The target was a bacterial DNA-binding protein, with this sequence: MEILTPKEASELLKISEYTVLDYARKGKIPARKVANRWRFSKDELIGWFGAPALDILLKEAEQEYREGKTVRLWPSEQ

The starting antibody Fv (heavy chain H: and light chain L:, each numbered sequentially; target residues unprefixed) was: VH: QVQLVQSGAEVKKPGASVKVSCKASGYNFLLNSAVWVRQAPGQGLEWMGDLVLINGQTFYSENFKGRVTMTRDTSTSTVYMELSSLRSEDTAVYYCARQKLFDSFLTHWGQGTLVTVSS VL: DIQMTQSPSSLSASVGDRVTITCQASQDIDIFLSWYQQKPGKAPKLLIYYADNLEDGVPSRFSGSGSGQDYTLTISSLQPEDFATYYCLQSWSSESTFGQGTKLEIK

Predicted starting complex, target first:
């Protein structure tokens, strides 16, 4: 079982690390605190969305970014 | 073109249930949440709950004490809010609103559905 | 639950005035705040997201600021069409909360 940091989860989901931490705090993605740091099981993230749905999510999010549609960034993120 | 079209007005008696529908179009249904907000006559907005459309997970306001159920039908791009054990204070306009997955704000709103609970 | 307190509850102002409306959260909500405008008989409309980002199509006279527990919506030069009720929404927790609203009347 591959265990991910917030940065690695953000790369998997193609969202900001800040959004990963927000969702973890809200219980909107599977996450655990280990020694006061967030950790994510890759298998649990994929299973929580479903592999076909996750593929759709990533393709649609990436396409929206590349097409310049509504792009929303966290104010504290570069 | 993003649209959220809600079902028509309803009149209910105390103790009944109501189920309001909201049909979404113009965006990828699953890559969003549906949020329900109500407004009693002359009053402010009250957040009711959030339905994550990709997996059906729900988050409800404590104010509804387990009386609310939010569901989706992905084949028709439609979301539903059911409120049970209706009281006169549940008389309100009920709105559905779009929240893009991973965003935390409400970009588009349905036209509202008036639910009247007669005493 | 996170409570949101708006001030003032209502105000009246003249065209061209600078208007400020505030929201105070009962705890730190780290910019997870959005502002909505609602005209009578209509659904609310998003103005500002994540405290200070202007939604596309919203006039530049609207701006947002704040952090932590204190947030402000500013209209720099009030126009007749800005008559409305304004709401803030916190989205820090999984249970979001609106402020009670600020009714803006134009003289």
């Amino acid at each position: 079982m591959e265990i991910l940091t917030p940065k690695e989860a953000s790369e998997l989901l193609k969202i900001s690390e800040y959004t990963v931490l927000d969702y973890a705090r809200k219980g909107k993605i599977p996450a655990r605190k280990v020694a006061n740091r967030w950790r994510f099981s890759k298998d649990e993230l994929i299973g929580w969305f479903g592999a076909p749905a996750l593929d759709i999510l990533l393709k649609e999010a990436e396409q929206e970014y590349r097409e310049g549609k509504t792009v929303r960034l966290w104010p504290s993120e570069q | 073109q993003v649209q959220l079209v809600q079902s028509g007005a309803e009149v209910k008696k105390p103790g009944a249930s109501v189920k309001v529908s909201c049909k979404a179009s113009g965006y990828n249904f699953l890559l969003n949440s549906a949020v329900w907000v109500r407004q009693a006559p002359g009053q402010g907005l009250e957040w009711m709950g959030d339905l994550v459309l990709i997996n059906g997970q729900t988050f409800y306001s404590e104010n509804f004490k387990g009386r609310v159920t939010m569901t989706r039908d992905t084949s028709t791009s439609t979301v539903y809010m059911e409120l049970s054990s209706l009281r006169s204070e549940d008389t309100a306009v009920y709105y559905c609103a779009r929240q893009k997955l991973f965003d935390s704000f409400l970009t588009h709103w349905g036209q509202g559905t008036l639910v009247t609970v007669s005493s | 639950d996170i409570q949101m307190t708006q001030s003032p509850s209502s105000l009246s102002a003249s065209v061209g005035d600078r208007v400020t409306i505030t929201c105070q959260a009962s705890q730190d909500i780290d910019i997870f705040l959005s502002w909505y405008q609602q005209k009578p008989g209509k659904a609310p409309k998003l103005l500002i997201y994540y405290a200070d980002n202007l939604e596309d199509g919203v006039p530049s006279r609207f701006s947002g600021s704040g952090s932590g527990q204190d947030y402000t919506l500013t209209i720099s030069s009030l126009q007749p069409e800005d008559f409305a009720t304004y709401y803030c929404l916190q989205s820090w927790s999984s249970e979001s909360t609106f402020g009670q609203g600020t009714k803006l009347e134009i003289k």

All structures and binding effects here are model predictions, not experimental findings.

In silico, the first step, S to E at position H:33 with F to L at position L:32, raised affinity greatly. In CDR-H1, H:S33 had made no lasting contact, whereas H:E33 hydrogen-bonded to Y23 and formed a salt bridge with K28. In CDR-L1, the smaller L:L32 kept Y18 but released D22 and W74, and elsewhere H:S104 lost its hydrogen bond to K26. The new charge pair was a plausible cause, although neither swap was tested alone. Both entered the running best.

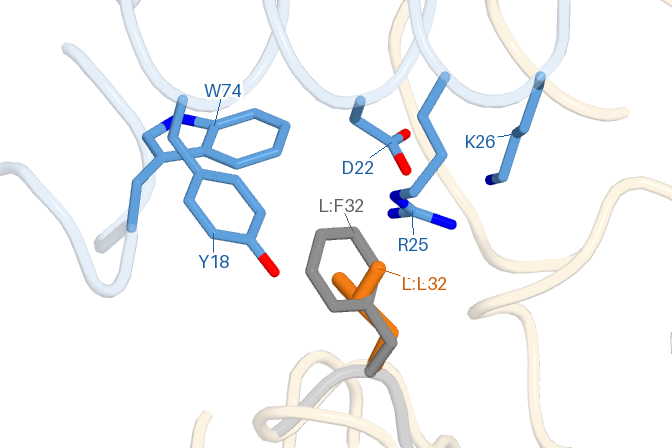
F to L at position L:32 near Y18, D22 and W74, with the old side chain gray, the new one orange and target residues blue. In every panel, a dashed line is a polar contact in that particular model; a bond that most other predictions lack is treated as absent in the text.

The variant with Y to W at position L:50 received a predicted verdict of inconsequential. This CDR-L2 tyrosine had only grazed L73, while tryptophan lay against L73, W74 and P75. The extra contact brought no evident advantage, and tyrosine stayed.

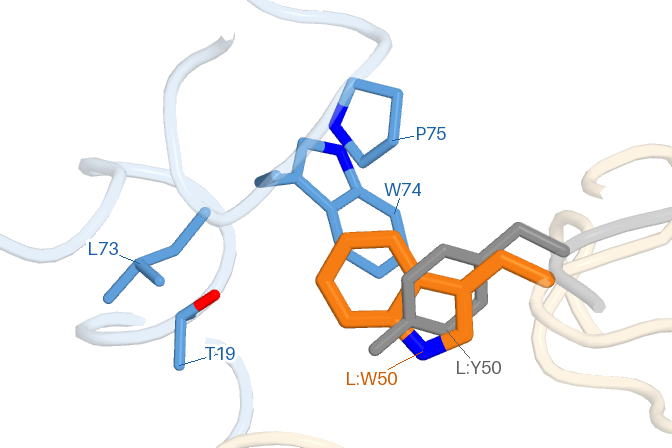
Y to W at position L:50, with L73, W74 and P75.

Swapping N to R at position H:55 was expected to improve binding. Asparagine in CDR-H2 had hardly reached W48. Arginine rested against it and hydrogen-bonded to the backbone of G47 and W48, while H:V52 gained contact with K28. Closer engagement of W48 may have accounted for the gain, and the swap joined the running best.

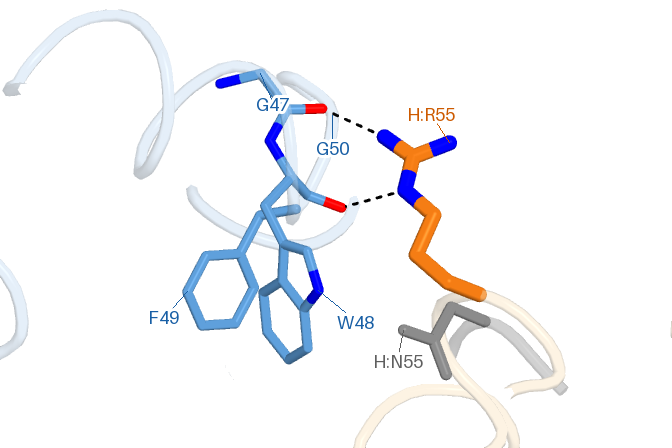
N to R at position H:55, with G47, W48 and F49.

In the model, D to Y at position H:50 lowered affinity. Tyrosine still touched K28 but could not replace the salt bridge made by this CDR-H2 aspartate. H:V52 and H:F59 also lost K28, and L:S94 lost K26. The lysine appeared to need its closely fitted acidic partner, and aspartate was retained.

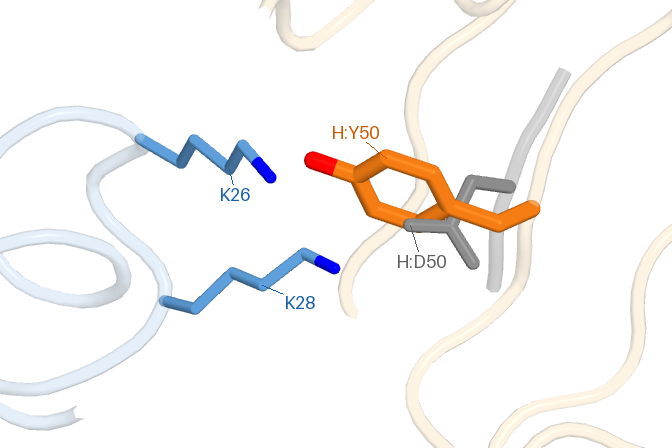
D to Y at position H:50, with K26 and K28.

Pairing D to E at position H:50 with S to G at position L:94 drew a computed verdict of detrimental. Glutamate preserved the salt bridge, but H:V52 again lost K28, and glycine in CDR-L3 gave up most of serine's contact with K26. Either the longer acid or the missing side chain could have been responsible, and neither was kept.

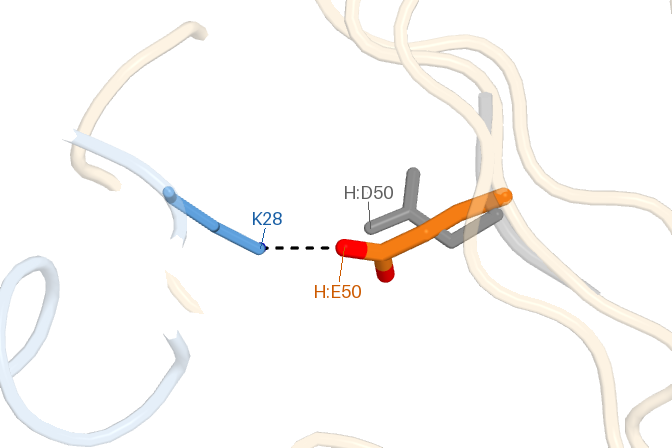
D to E at position H:50, with K28.

Changing W to F at position L:92 was expected to leave binding essentially as it was. Both CDR-L3 residues lay against R25 and made a backbone hydrogen bond to it, suggesting that the smaller ring sufficed. The running best kept tryptophan.

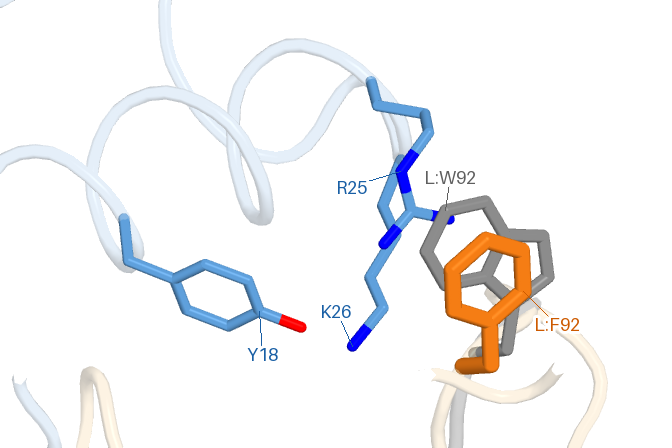
W to F at position L:92, with Y18, R25 and K26.

In silico, combining L to M at position H:31, F to Q at position H:59 and I to Y at position L:31 reduced affinity. H:M31 kept I56 and L57 but lost A53, and H:Q59 traded ring contact with K28 for a hydrogen bond to the K26 backbone. L:Y31 reached P75 and Q78, where isoleucine had no stable partner, while H:K100 lost its salt bridge to E64. The losses apparently outweighed the gains, and all three swaps were dropped.

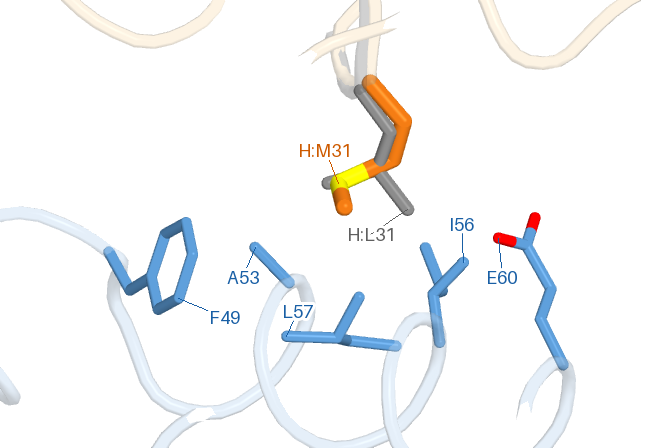
L to M at position H:31, with A53, I56 and L57.

For R to S at position H:55, the predicted verdict was neutral. Serine lost the hydrogen bonds to G47 and W48 but still nestled against W48, and H:F102 exchanged contact with L57 for W48. Arginine's earlier advantage thus seemed to owe more to contact with W48, which serine shared and asparagine largely lacked, than to hydrogen bonding. Arginine remained.

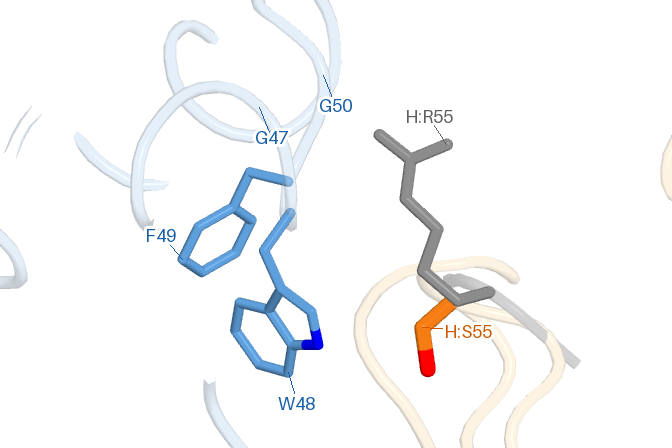
R to S at position H:55, with G47 and W48.

Together, R to F at position H:55 and W to D at position L:92 were expected to weaken binding severely. The model could not place this variant reliably, so no new contacts could explain the result. The original residues had engaged W48 and R25, and losing the ring beside R25 was only one possible cause. Both swaps were discarded.

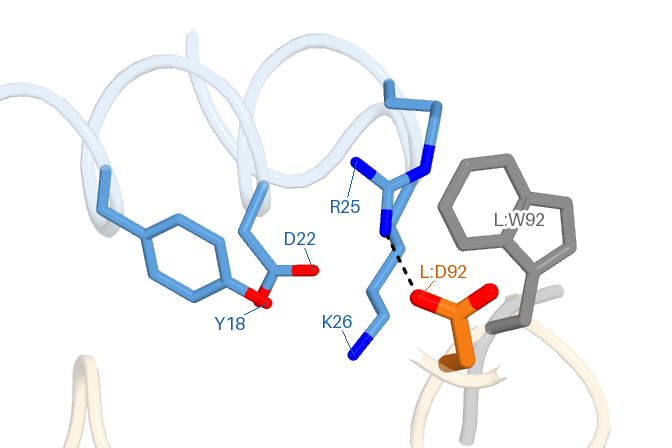
W to D at position L:92, with R25 and K26.

In the model, S to L at position H:104 with L to Y at position L:32 lowered affinity sharply. Serine in CDR-H3 had only skimmed D22 and K26, whereas leucine pressed against D22 and W74. L:Y32 met D22 instead of Y18, and L:Y50 gained W74. Crowding the charged D22 with two bulkier side chains may have been costly, and the running best was unchanged.

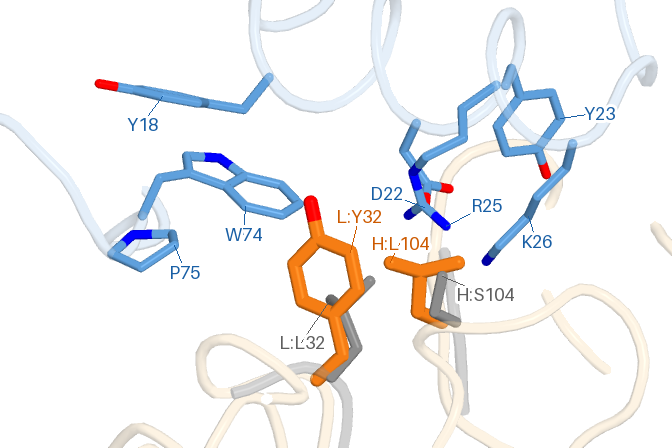
L to Y at position L:32 and S to L at position H:104, with Y18, D22 and W74.

The variant carrying Q to I at position H:57 and W to F at position L:92 was computed to make no appreciable difference. Isoleucine exchanged glutamine's hydrogen bond to the G27 backbone for contact with W48, while L:F92 again preserved the R25 contacts. H:F105 gained R72, and H:R55 lost its bond to G47. Since the light-chain swap had been neutral alone, the CDR-H2 trade was probably about even. Neither was adopted.

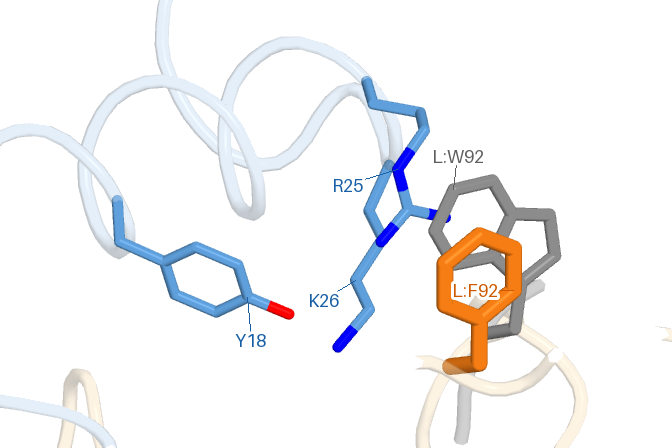
W to F at position L:92, with Y18, R25 and K26.

Swapping N to F at position H:28 was expected to strengthen binding. Asparagine in CDR-H1 had hydrogen-bonded to E60, whereas phenylalanine covered A53 and I56, and H:E33 added packing against K28. Burying this nonpolar helix face was probably worth more than the polar contact. The swap entered the running best.

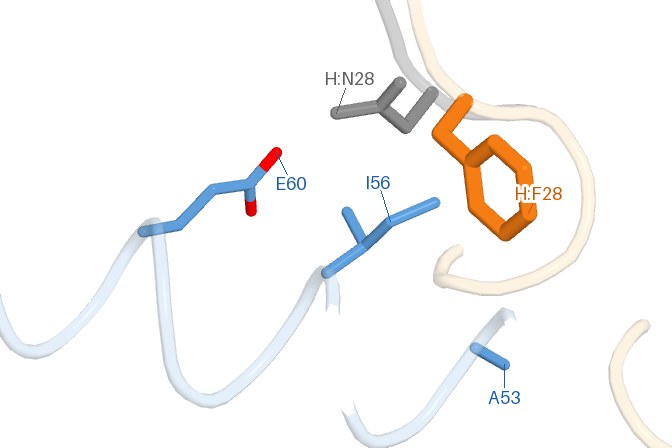
N to F at position H:28, with A53, I56 and E60.

In silico, D to L at position H:103, D to G at position L:30 and I to F at position L:31 jointly raised affinity. H:D103 had only brushed Y23, but leucine settled against V71 and R72, and H:F105 and L:Y49 also gained V71. L:G30 lost aspartate's packing on Y18 while hydrogen-bonding to it through the backbone, and L:F31 reached W74, where isoleucine had been idle. Better nonpolar coverage of the target's C-terminal region may have offset the loss of the H:K100 salt bridge to E64. All three were carried forward, their individual contributions unresolved.

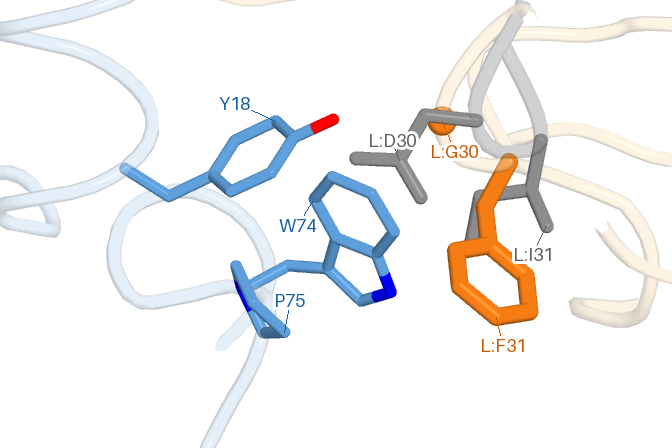
D to G at position L:30 and I to F at position L:31, with Y18 and W74.

The combination of S to P at position H:104, L to V at position L:32 and Y to L at position L:50 received a predicted verdict of strongly detrimental. L:V32 lost W74 and scarcely reached Y18, L:L50 also let go of W74, and H:F102 lost I29. H:P104 remained marginal to the interface but may have strained its loop. New contacts from H:V52 to W48 and H:Q57 to the K28 backbone evidently did not compensate, and the swaps were rejected.

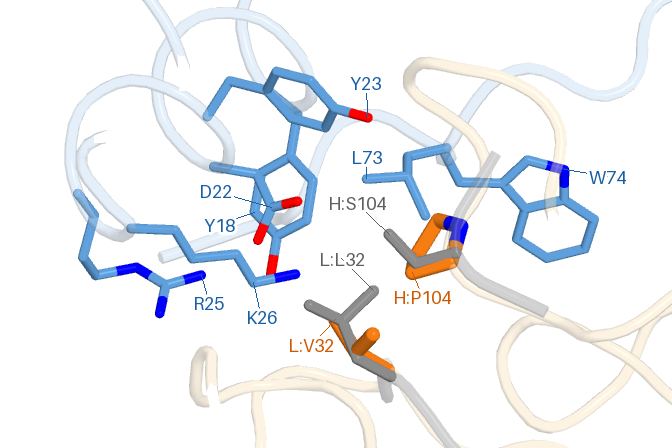
L to V at position L:32 and S to P at position H:104, with Y18, K26 and W74.

Changing L to S at position H:101 and F to W at position L:31 was expected to weaken binding greatly. The CDR-H3 leucine had fitted against Y23, W48 and F49, while serine only grazed Y23 and R72. L:W31 left W74 for a faint contact with E77, and L:L32 lost W74 too. Uncovering these aromatic residues probably cost more than was recovered by H:K100 salt bridges to E60 and E64 and by H:Q57 touching W48. Neither swap was retained.

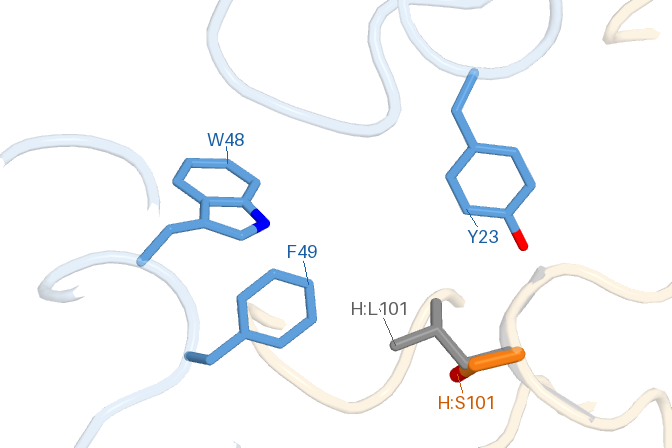
L to S at position H:101, with Y23, W48 and F49.

In the model, F to R at position H:59 with N to I at position L:53 lowered affinity drastically. H:F59 had lain against K28, and L:N53 had been only marginally near W74. No dependable bound arrangement emerged, so repulsion between arginine and K28 remained a conjecture. The running best stood.

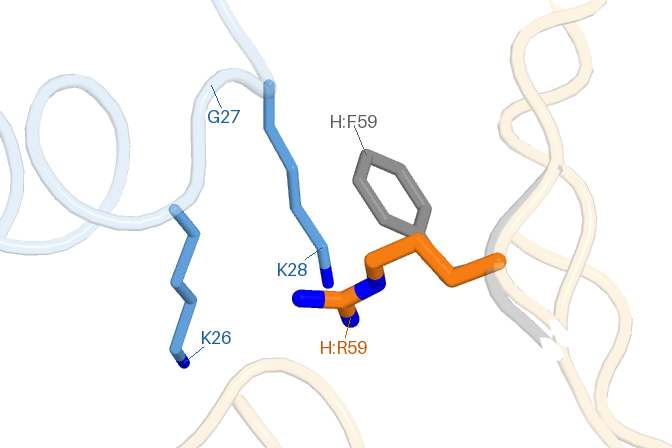
F to R at position H:59, overlaid on the earlier design's pose, with K26, G27 and K28.

The overall best design carried H:F28, H:E33, H:R55, H:L103, L:G30, L:F31 and L:L32. It was predicted, with a confidently modelled interface, to bind far better than the start: VH: QVQLVQSGAEVKKPGASVKVSCKASGYFFLLNEAVWVRQAPGQGLEWMGDLVLIRGQTFYSENFKGRVTMTRDTSTSTVYMELSSLRSEDTAVYYCARQKLFLSFLTHWGQGTLVTVSS VL: DIQMTQSPSSLSASVGDRVTITCQASQDIGFLLSWYQQKPGKAPKLLIYYADNLEDGVPSRFSGSGSGQDYTLTISSLQPEDFATYYCLQSWSSESTFGQGTKLEIK

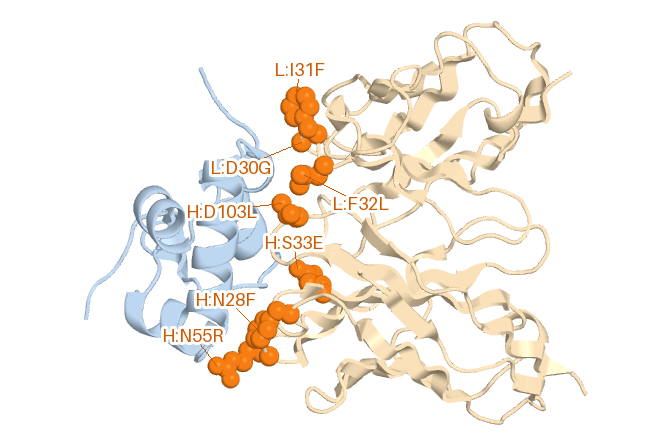
The final complex, with the target pale blue, the binder pale orange and side chains differing from the start as orange spheres.

The predictions favored acidic partners for K28 at H:33 and H:50, with H:V52 and H:F59 alongside the lysine. They also favored broad nonpolar coverage: H:F28 and H:L31 on the helix bearing A53 and I56, and H:L101 and H:F102 around Y23 and F49. Designs that added H:L103 on V71 and L:F31 on W74 fared well, with L:Y50 and L:L32 also covering W74 and the latter reaching Y18. Either arginine or serine served at H:55 against W48, and either tryptophan or phenylalanine at L:92 against R25.

The predictions disfavored replacing H:D50, adding bulk around D22, and withdrawing nonpolar side chains from Y23, F49 or W74, although much of this evidence came from combined swaps. Extra contacts or salt bridges at the periphery did not by themselves ensure better predicted binding.